The target is a calcineurin-like phosphoesterase domain protein from Fusobacterium.

Target sequence: MSSNFKIEYINENDYNKIFVVSDIHGYYNLFEKLLNKIDLKKDDLLIILGDSCDRGENSIELYLKYIELQEQGYPIKHIWGNHEEMLYESAFISSYYKDLWYKVGGDETVYNYVQYIKKNYRKR

Starting binder sequence: QNRPFIYEVESNTDAPPSDPEADLIKIEGRVDTEPDPDDPDGLLYFLVFSVRSDKGEIYEKREQIRADQAARLLNQ

The predicted pose of the binder on its target:
Amino acid sequence: MSSNFKIEYINENDYNKIFVVSDIHGYYNLFEKLLNKIDLKKDDLLIILGDSCDRGENSIELYLKYIELQEQGYPIKHIWGNHEEMLYESAFISSYYKDLWYKVGGDETVYNYVQYIKKNYRKR
Amino acid sequence: QNRPFIYEVESNTDAPPSDPEADLIKIEGRVDTEPDPDDPDGLLYFLVFSVRSDKGEIYEKREQIRADQAARLLNQ
Repeated sequence: MSSNFKIEYINENDYNKIFVVSDIHGYYNLFEKLLNKIDLKKDDLLIILGDSCDRGENSIELYLKYIELQEQGYPIKHIWGNHEEMLYESAFISSYYKDLWYKVGGDETVYNYVQYIKKNYRKR
Repeated sequence: QNRPFIYEVESNTDAPPSDPEADLIKIEGRVDTEPDPDDPDGLLYFLVFSVRSDKGEIYEKREQIRADQAARLLNQ
């Protein structure tokens, strides 16, 4: 049995090339290598099918890179995956979900966030 | 272990199609359910993303999720 919760249409004629990527899981350097390999242009579209956080060391830097690319004018479409949903439920619904999330790598995302904040925003 | 991959979508460029949807890429998020083989009264729930063109499926991603995650996705 199947039930849709999201349907989105993209006109491929609006872009030169369309790329689909998923499951980067905080591996920021791997994402940069992928971007360089495809030579992403501002008339291309990059669709990210979620699961950008957890397990890897640089989930925060990865999300910030998506925002940076969008601000530079690259068409980026980031769709929430299972791991973004688990981040959301743990942060905004109940801390009950944190243990479940940590079992699938959410602990790495939280550690990265804490270290990022200490490095960039907490002084003294 | 999951590894990222990149698909380049093949362009349909030779002539305007008679079907206005021929140039559309469909991104779909859905919840699929299956009987649990280990529990005759239970269900397994899956989060599925797919990308399709008029030429068929380009990419599909499928991950098992909890029942409460499924309920939340379907009620948003």

All structures and outcomes here were computed rather than measured, with effects judged by how the predicted interfaces scored.

The first step changed the binder from V to W at position 31, and predicted binding was far weaker. In the binder's second strand, valine had rested against target F5. Tryptophan kept the backbone hydrogen bond to target S3, but lay against that residue instead of F5. The binder's helix also lost contacts with target Y97 and S3, suggesting that the ring was too bulky to fit without disturbing its surroundings. The starting design remained the current lead.

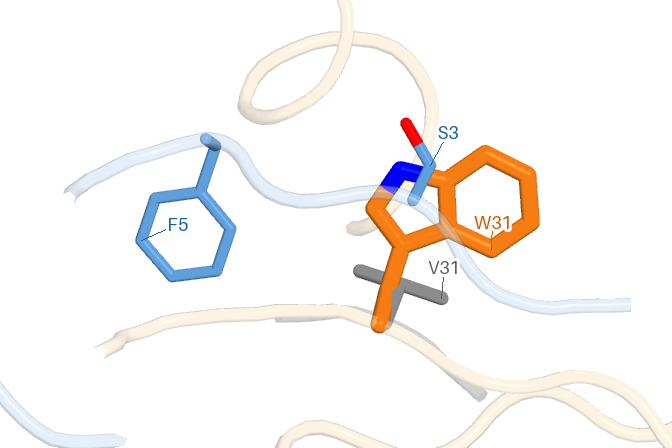
V to W at position 31, with the old side chain in gray, the new one in orange and target S3 and F5 in blue. In every panel, a dashed line is a polar contact in that particular model; some don't hold up in repeat predictions, and the text doesn't count them.

Next came I to H at position 27, Q to L at 69 and R to E at 72, which made a far poorer predicted binder and were dropped. The variant could not be placed confidently on the target, so only the old contacts offer clues. In the second strand, binder I27 had nestled among hydrophobic target I10, I47 and I79. In the helix, Q69 had hydrogen-bonded to target N82, and R72 had formed salt bridges with target E85 and E89. Each replacement plausibly mismatched its surroundings.

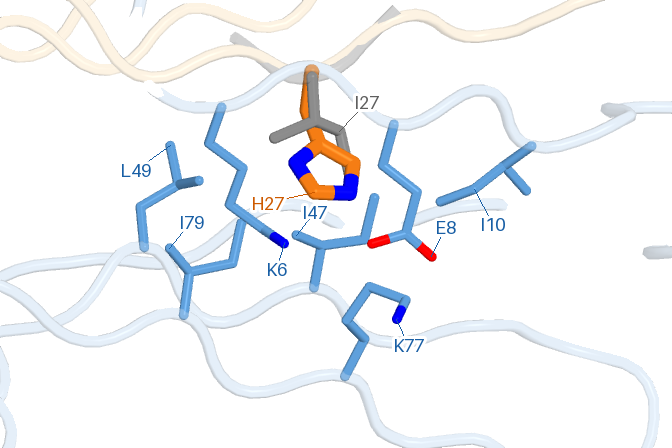
I to H at position 27, with target residues including I10, I47 and I79.

Replacing D with H at position 23 was expected to enhance affinity, and this variant became the current lead. The aspartate, in a binder loop, had held its negative charge close to target E12. Histidine kept the backbone bond to E12 and added a side-chain hydrogen bond and packing there, while giving up a hydrogen bond to target N13. Relief of charge repulsion is a likely explanation.

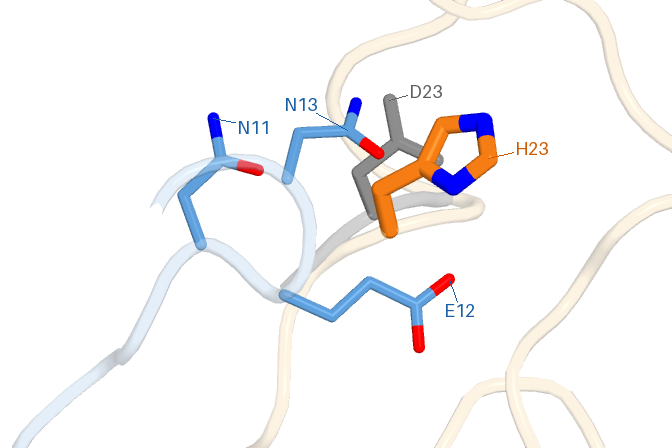
D to H at position 23, beside target N11, E12 and N13.

A variant with R to G at position 30, R to Y at 66 and L to Y at 73 scored below the current lead. Glycine gave up the second strand's side-chain hydrogen bond to target S2, and nearby binder T33 lost its backbone pairing with target M1. In the loop before the helix, Y66 still touched target L100 but could not replace the salt bridge to E89. These losses may have outweighed the new contact between binder Y73 and target E85.

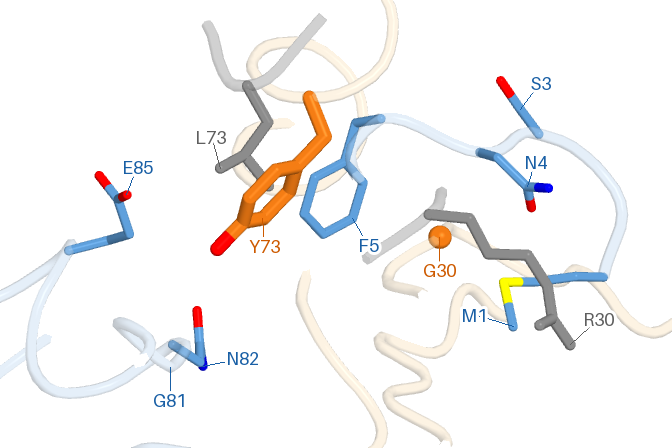
R to G at position 30 and L to Y at 73, with target residues including N4, F5 and E85.

With I to W at position 6, predicted binding was essentially unchanged. In the first strand, isoleucine already covered a hydrophobic patch of target F19, V21, L34 and I38. Tryptophan covered the same patch and reached target K37, but the extra bulk brought no evident benefit, so isoleucine stayed.

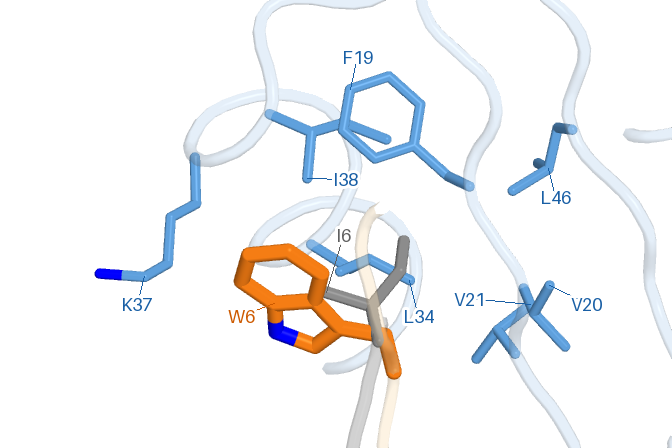
I to W at position 6, among target F19, V21, L34, K37 and I38.

The following step combined R to T at position 30, V to L at 51, I to L at 65 and L to T at 74, and was predicted to destabilize the complex. Binder positions 30 and 32 both lost hydrogen bonds to target S2. In the third strand, L51 no longer touched target V20, and binder Y59 lost contact with target V20 and S22. Positions 65 and 74 kept their partners. Looser contact along the strands may explain the result, and the set was discarded.

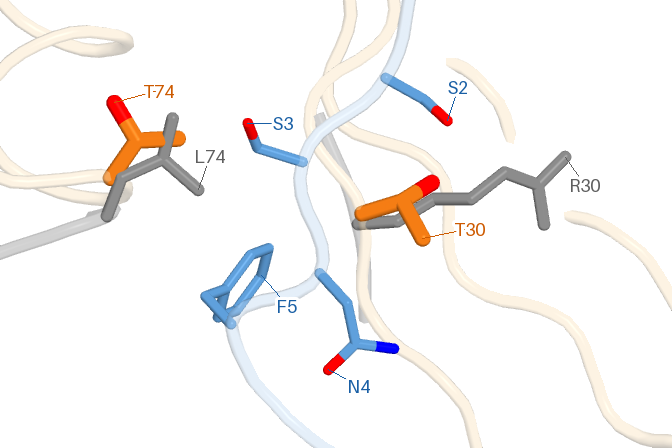
R to T at position 30 and L to T at 74, near target S2, S3, N4 and F5.

Together, I to A at position 6, N to K at 12, L to Y at 47 and Q to T at 64 were expected to reduce affinity and were not kept. Alanine scarcely reached the hydrophobic patch that isoleucine had covered, and loop residue K12 lost a backbone hydrogen bond to target E12. Binder Y47 gained a hydrogen bond to the backbone of target W80, while position 64 stayed peripheral. The uncovered patch is a plausible cause, though it was not tested alone.

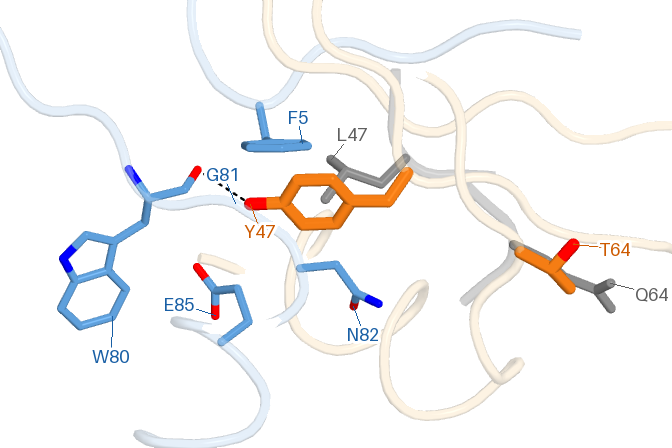
L to Y at position 47 and Q to T at 64, with target F5, W80, G81, N82 and E85.

The replacement V to F at position 9 scored about level with the current lead, which stayed in place. This first-strand residue kept its backbone bond to target I18, while its side chain switched from target I18 to V20. That appears to have been an even trade of hydrophobic partners.

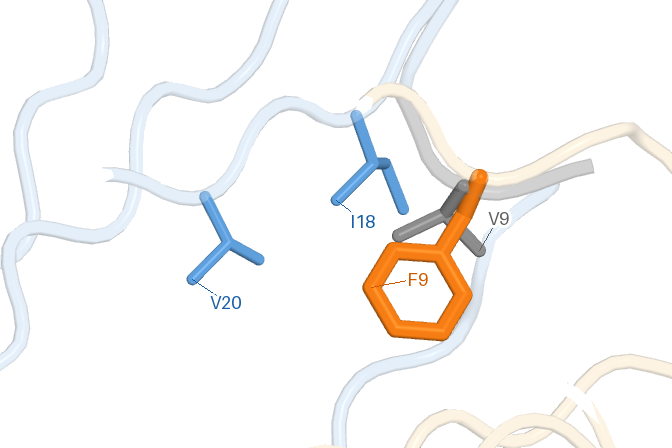
V to F at position 9, beside target I18 and V20.

Predicted binding was stronger with S to K at position 11, F to L at 49 and Y to V at 59, and all three entered the current lead. The loop serine had only grazed the target, whereas lysine hydrogen-bonded to the backbone of target E12, Y15 and N16. The smaller strand residues shed contacts: binder position 49 let go of target F5 and W80, and position 59 of V20 and S22, though both still touched target L49. Lysine's reach may have helped, but so might the repacking around the smaller side chains.

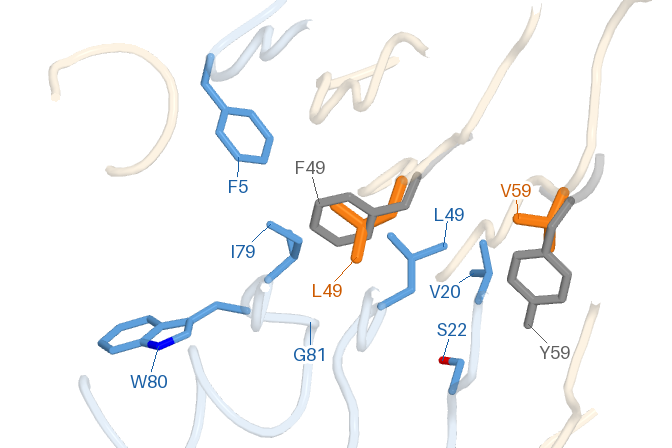
F to L at position 49 and Y to V at 59, with target residues including V20, L49 and I79.

Combining Y to K at position 7, V to L at 9, I to L at 25 and D to A at 54 gave a better predicted binder, which took over as the current lead. Strand positions 7, 9 and 25 all kept their backbone pairing. Binder L9 shifted onto target V20, and L25 added hydrophobic contacts with target I10 and I47. In a loop, A54 made a backbone hydrogen bond to target E12, where aspartate had made no steady contact. Fuller packing and less negative charge near E12 could both have contributed, even though binder H23 lost its side-chain bond to that residue.

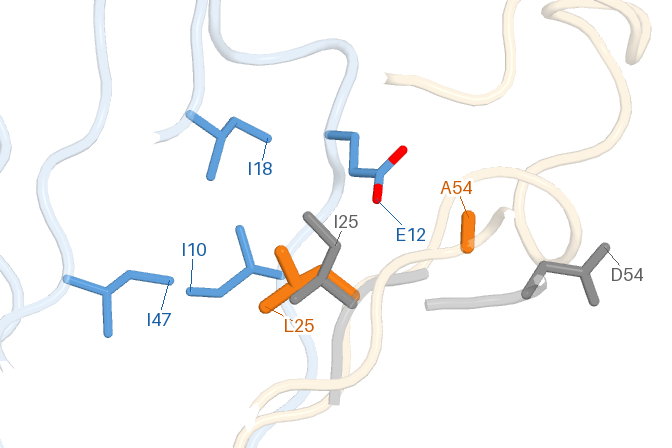
I to L at position 25 and D to A at 54, with target I10, E12, I18 and I47.

The set of R to V at position 66, D to W at 68 and L to E at 74 scored below the current lead and was set aside. Valine lost the salt bridge to target E89 and most of arginine's packing against Y97 and L100. In the helix, W68 leaned on target Y97 without aspartate's hydrogen bond, while E74 still touched target S3. Both variants lacking binder R66 had fared poorly, which hints at its value, although neither isolated it.

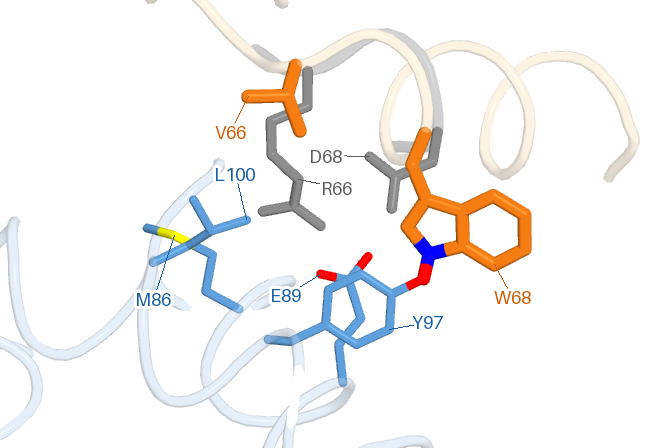
R to V at position 66 and D to W at 68, with target M86, E89, Y97 and L100.

Changing E to H at position 63 made no appreciable difference to predicted affinity. In the fourth strand, glutamate had sat near the like charges of target D23 and D51, and histidine hydrogen-bonded to D51 instead. That looks favorable, but binder Q1 lost its hold on target R55, and binder Q69 switched from target N82 to E89. The changes may have cancelled out, and glutamate was retained.

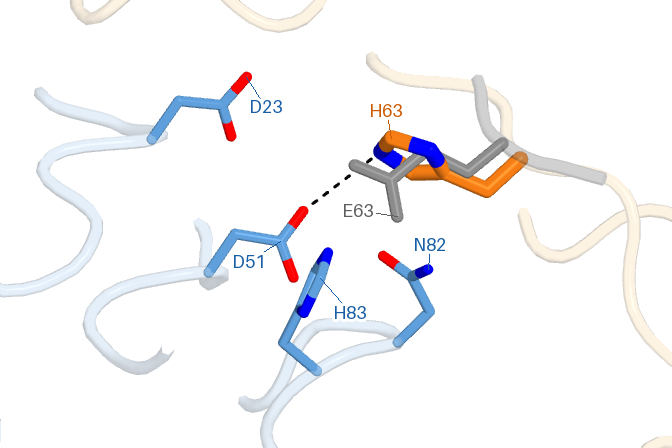
E to H at position 63, near target D23, D51, N82 and H83.

A step with L to F at position 25, K to T at 26 and K to L at 61 weakened predicted binding and was not carried forward. Binder F25 lost contact with target I10 and I47, and T26 with target I7. In the fourth strand, K61 had formed salt bridges with target D23 and D51 and hydrogen bonds with S22 and the L49 backbone. Leucine could supply none of these, so it was probably a poor match for this acidic site.

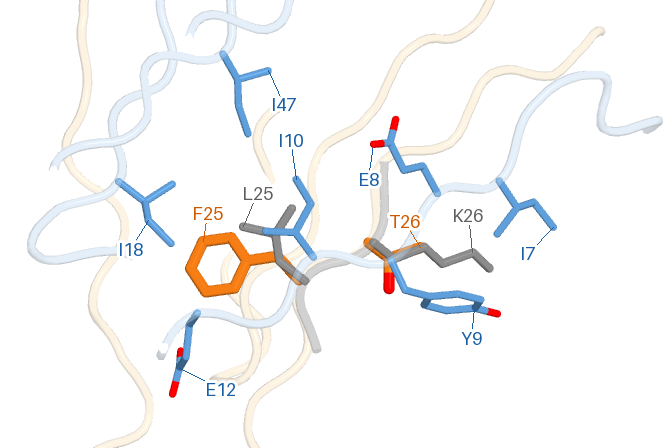
L to F at position 25 and K to T at 26, with target residues including I7, Y9, I10 and I47.

Another variant carried L to F at position 25, K to G at 26, L to Q at 47 and L to I at 49, and it scored on a par with the current lead without replacing it. Here binder F25 kept leucine's partners and added target L45, while G26 lost most of lysine's packing. Binder Q47 bonded to the backbone of target N82, and I49 reached target F5. Since F25 and a shortened position 26 were tolerated here, suspicion for the previous result falls on the loss of K61, though the accompanying replacements differed.

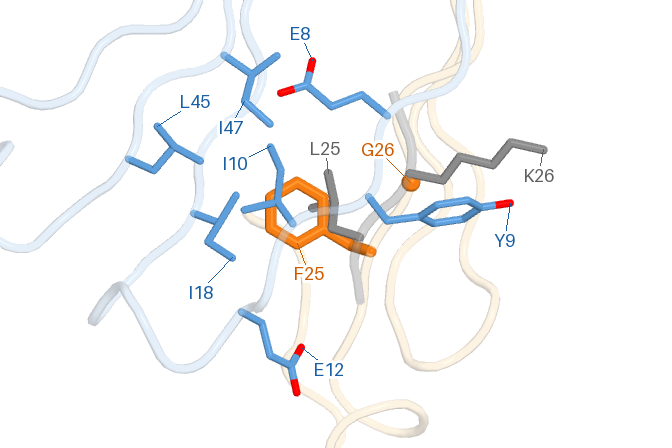
L to F at position 25 and K to G at 26, with target residues including Y9, I10, L45 and I47.

Predicted binding held steady after G to A at position 29. This second-strand residue kept its backbone bonds to target F5 and K6, and the new methyl group touched F5. There seemed to be room for a side chain but little reward for it, so the current lead kept glycine.

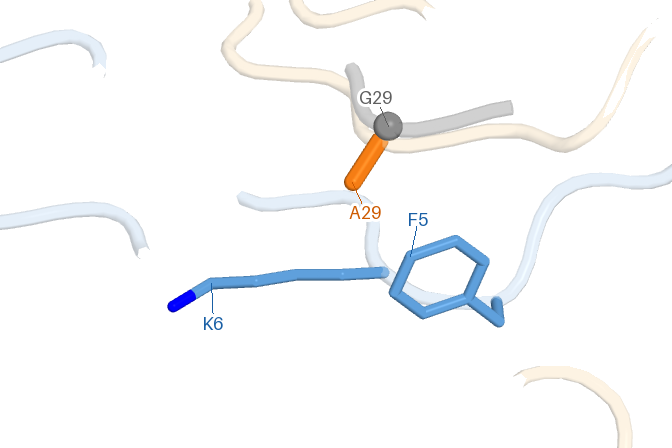
G to A at position 29, beside target F5 and K6.

Going from K to V at position 7 was expected to leave affinity about the same, and lysine stayed. Both residues met target V20 through a backbone hydrogen bond, which probably explains why the choice of side chain mattered little.

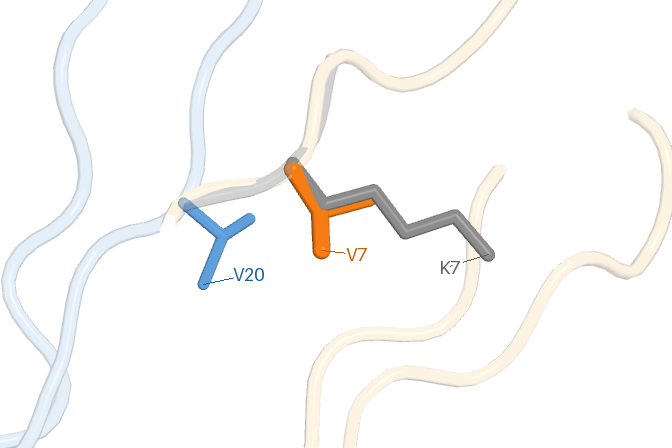
K to V at position 7, beside target V20.

The combination of F to S at position 5, G to E at 29 and Q to S at 69 was predicted neither to stabilize nor to destabilize the complex, and was not adopted. Binder S5 lost the backbone bond and packing with target S22. Meanwhile, binder E29 kept its strand pairing and lay against target F5, K6 and I79, and S69 hydrogen-bonded to target E89 in place of N82. Gains and losses may have balanced.

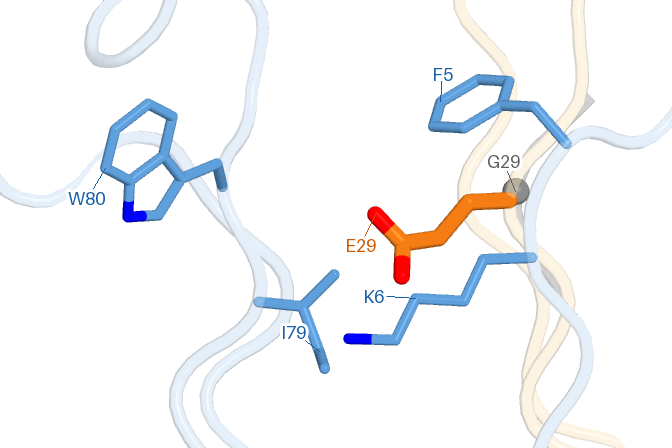
G to E at position 29, with target F5, K6, I79 and W80.

The best design overall was the lead that emerged from the tenth step, a far better predicted binder than the start. It carried Y to K at position 7, V to L at 9, S to K at 11, D to H at 23, I to L at 25, F to L at 49, D to A at 54 and Y to V at 59.

Final binder sequence: QNRPFIKELEKNTDAPPSDPEAHLLKIEGRVDTEPDPDDPDGLLYFLVLSVRSAKGEIVEKREQIRADQAARLLNQ

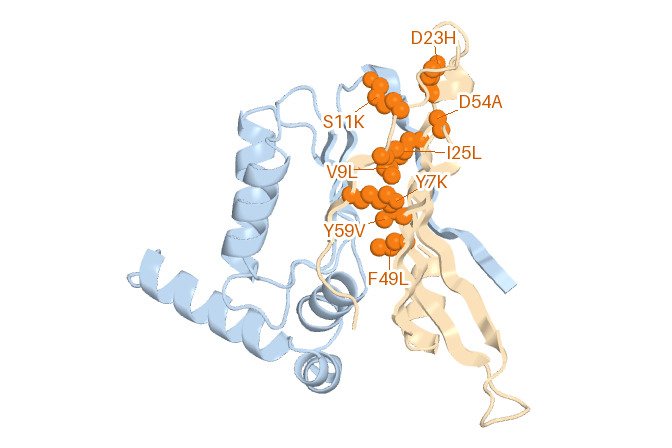
The final complex, with the target in pale blue, the binder in pale orange and side chains that differ from the start as orange spheres.

For this target, the predictions favor a binder that pairs backbone to backbone with the target's strands: binder positions 5, 7 and 9 along target S22, V20 and I18, and alternate positions from 23 to 33 along the stretch from target E12 back to M1. Medium-sized hydrophobic side chains at binder positions 6, 25, 27, 31, 49 and 51 support that pairing. Extra bulk brought no predicted gain at 6 or 9, and tryptophan at 31 was very costly, while 7 and 29 tolerated several side chains.

Around this core, the predictions favor complementing the target's acidic patches. Near target E12, that means histidine over aspartate at binder position 23, the only gain traced to a single replacement, and possibly lysine at 11 and alanine at 54. Evidence from combined replacements also supports keeping binder K61 against target D23 and D51, binder R66 and R72 near target E89, and the hydrogen bond from binder D68 to target Y97. The changes to avoid appear to be crowding position 31, shrinking 6, making 27 polar, and removing or reversing those positive charges.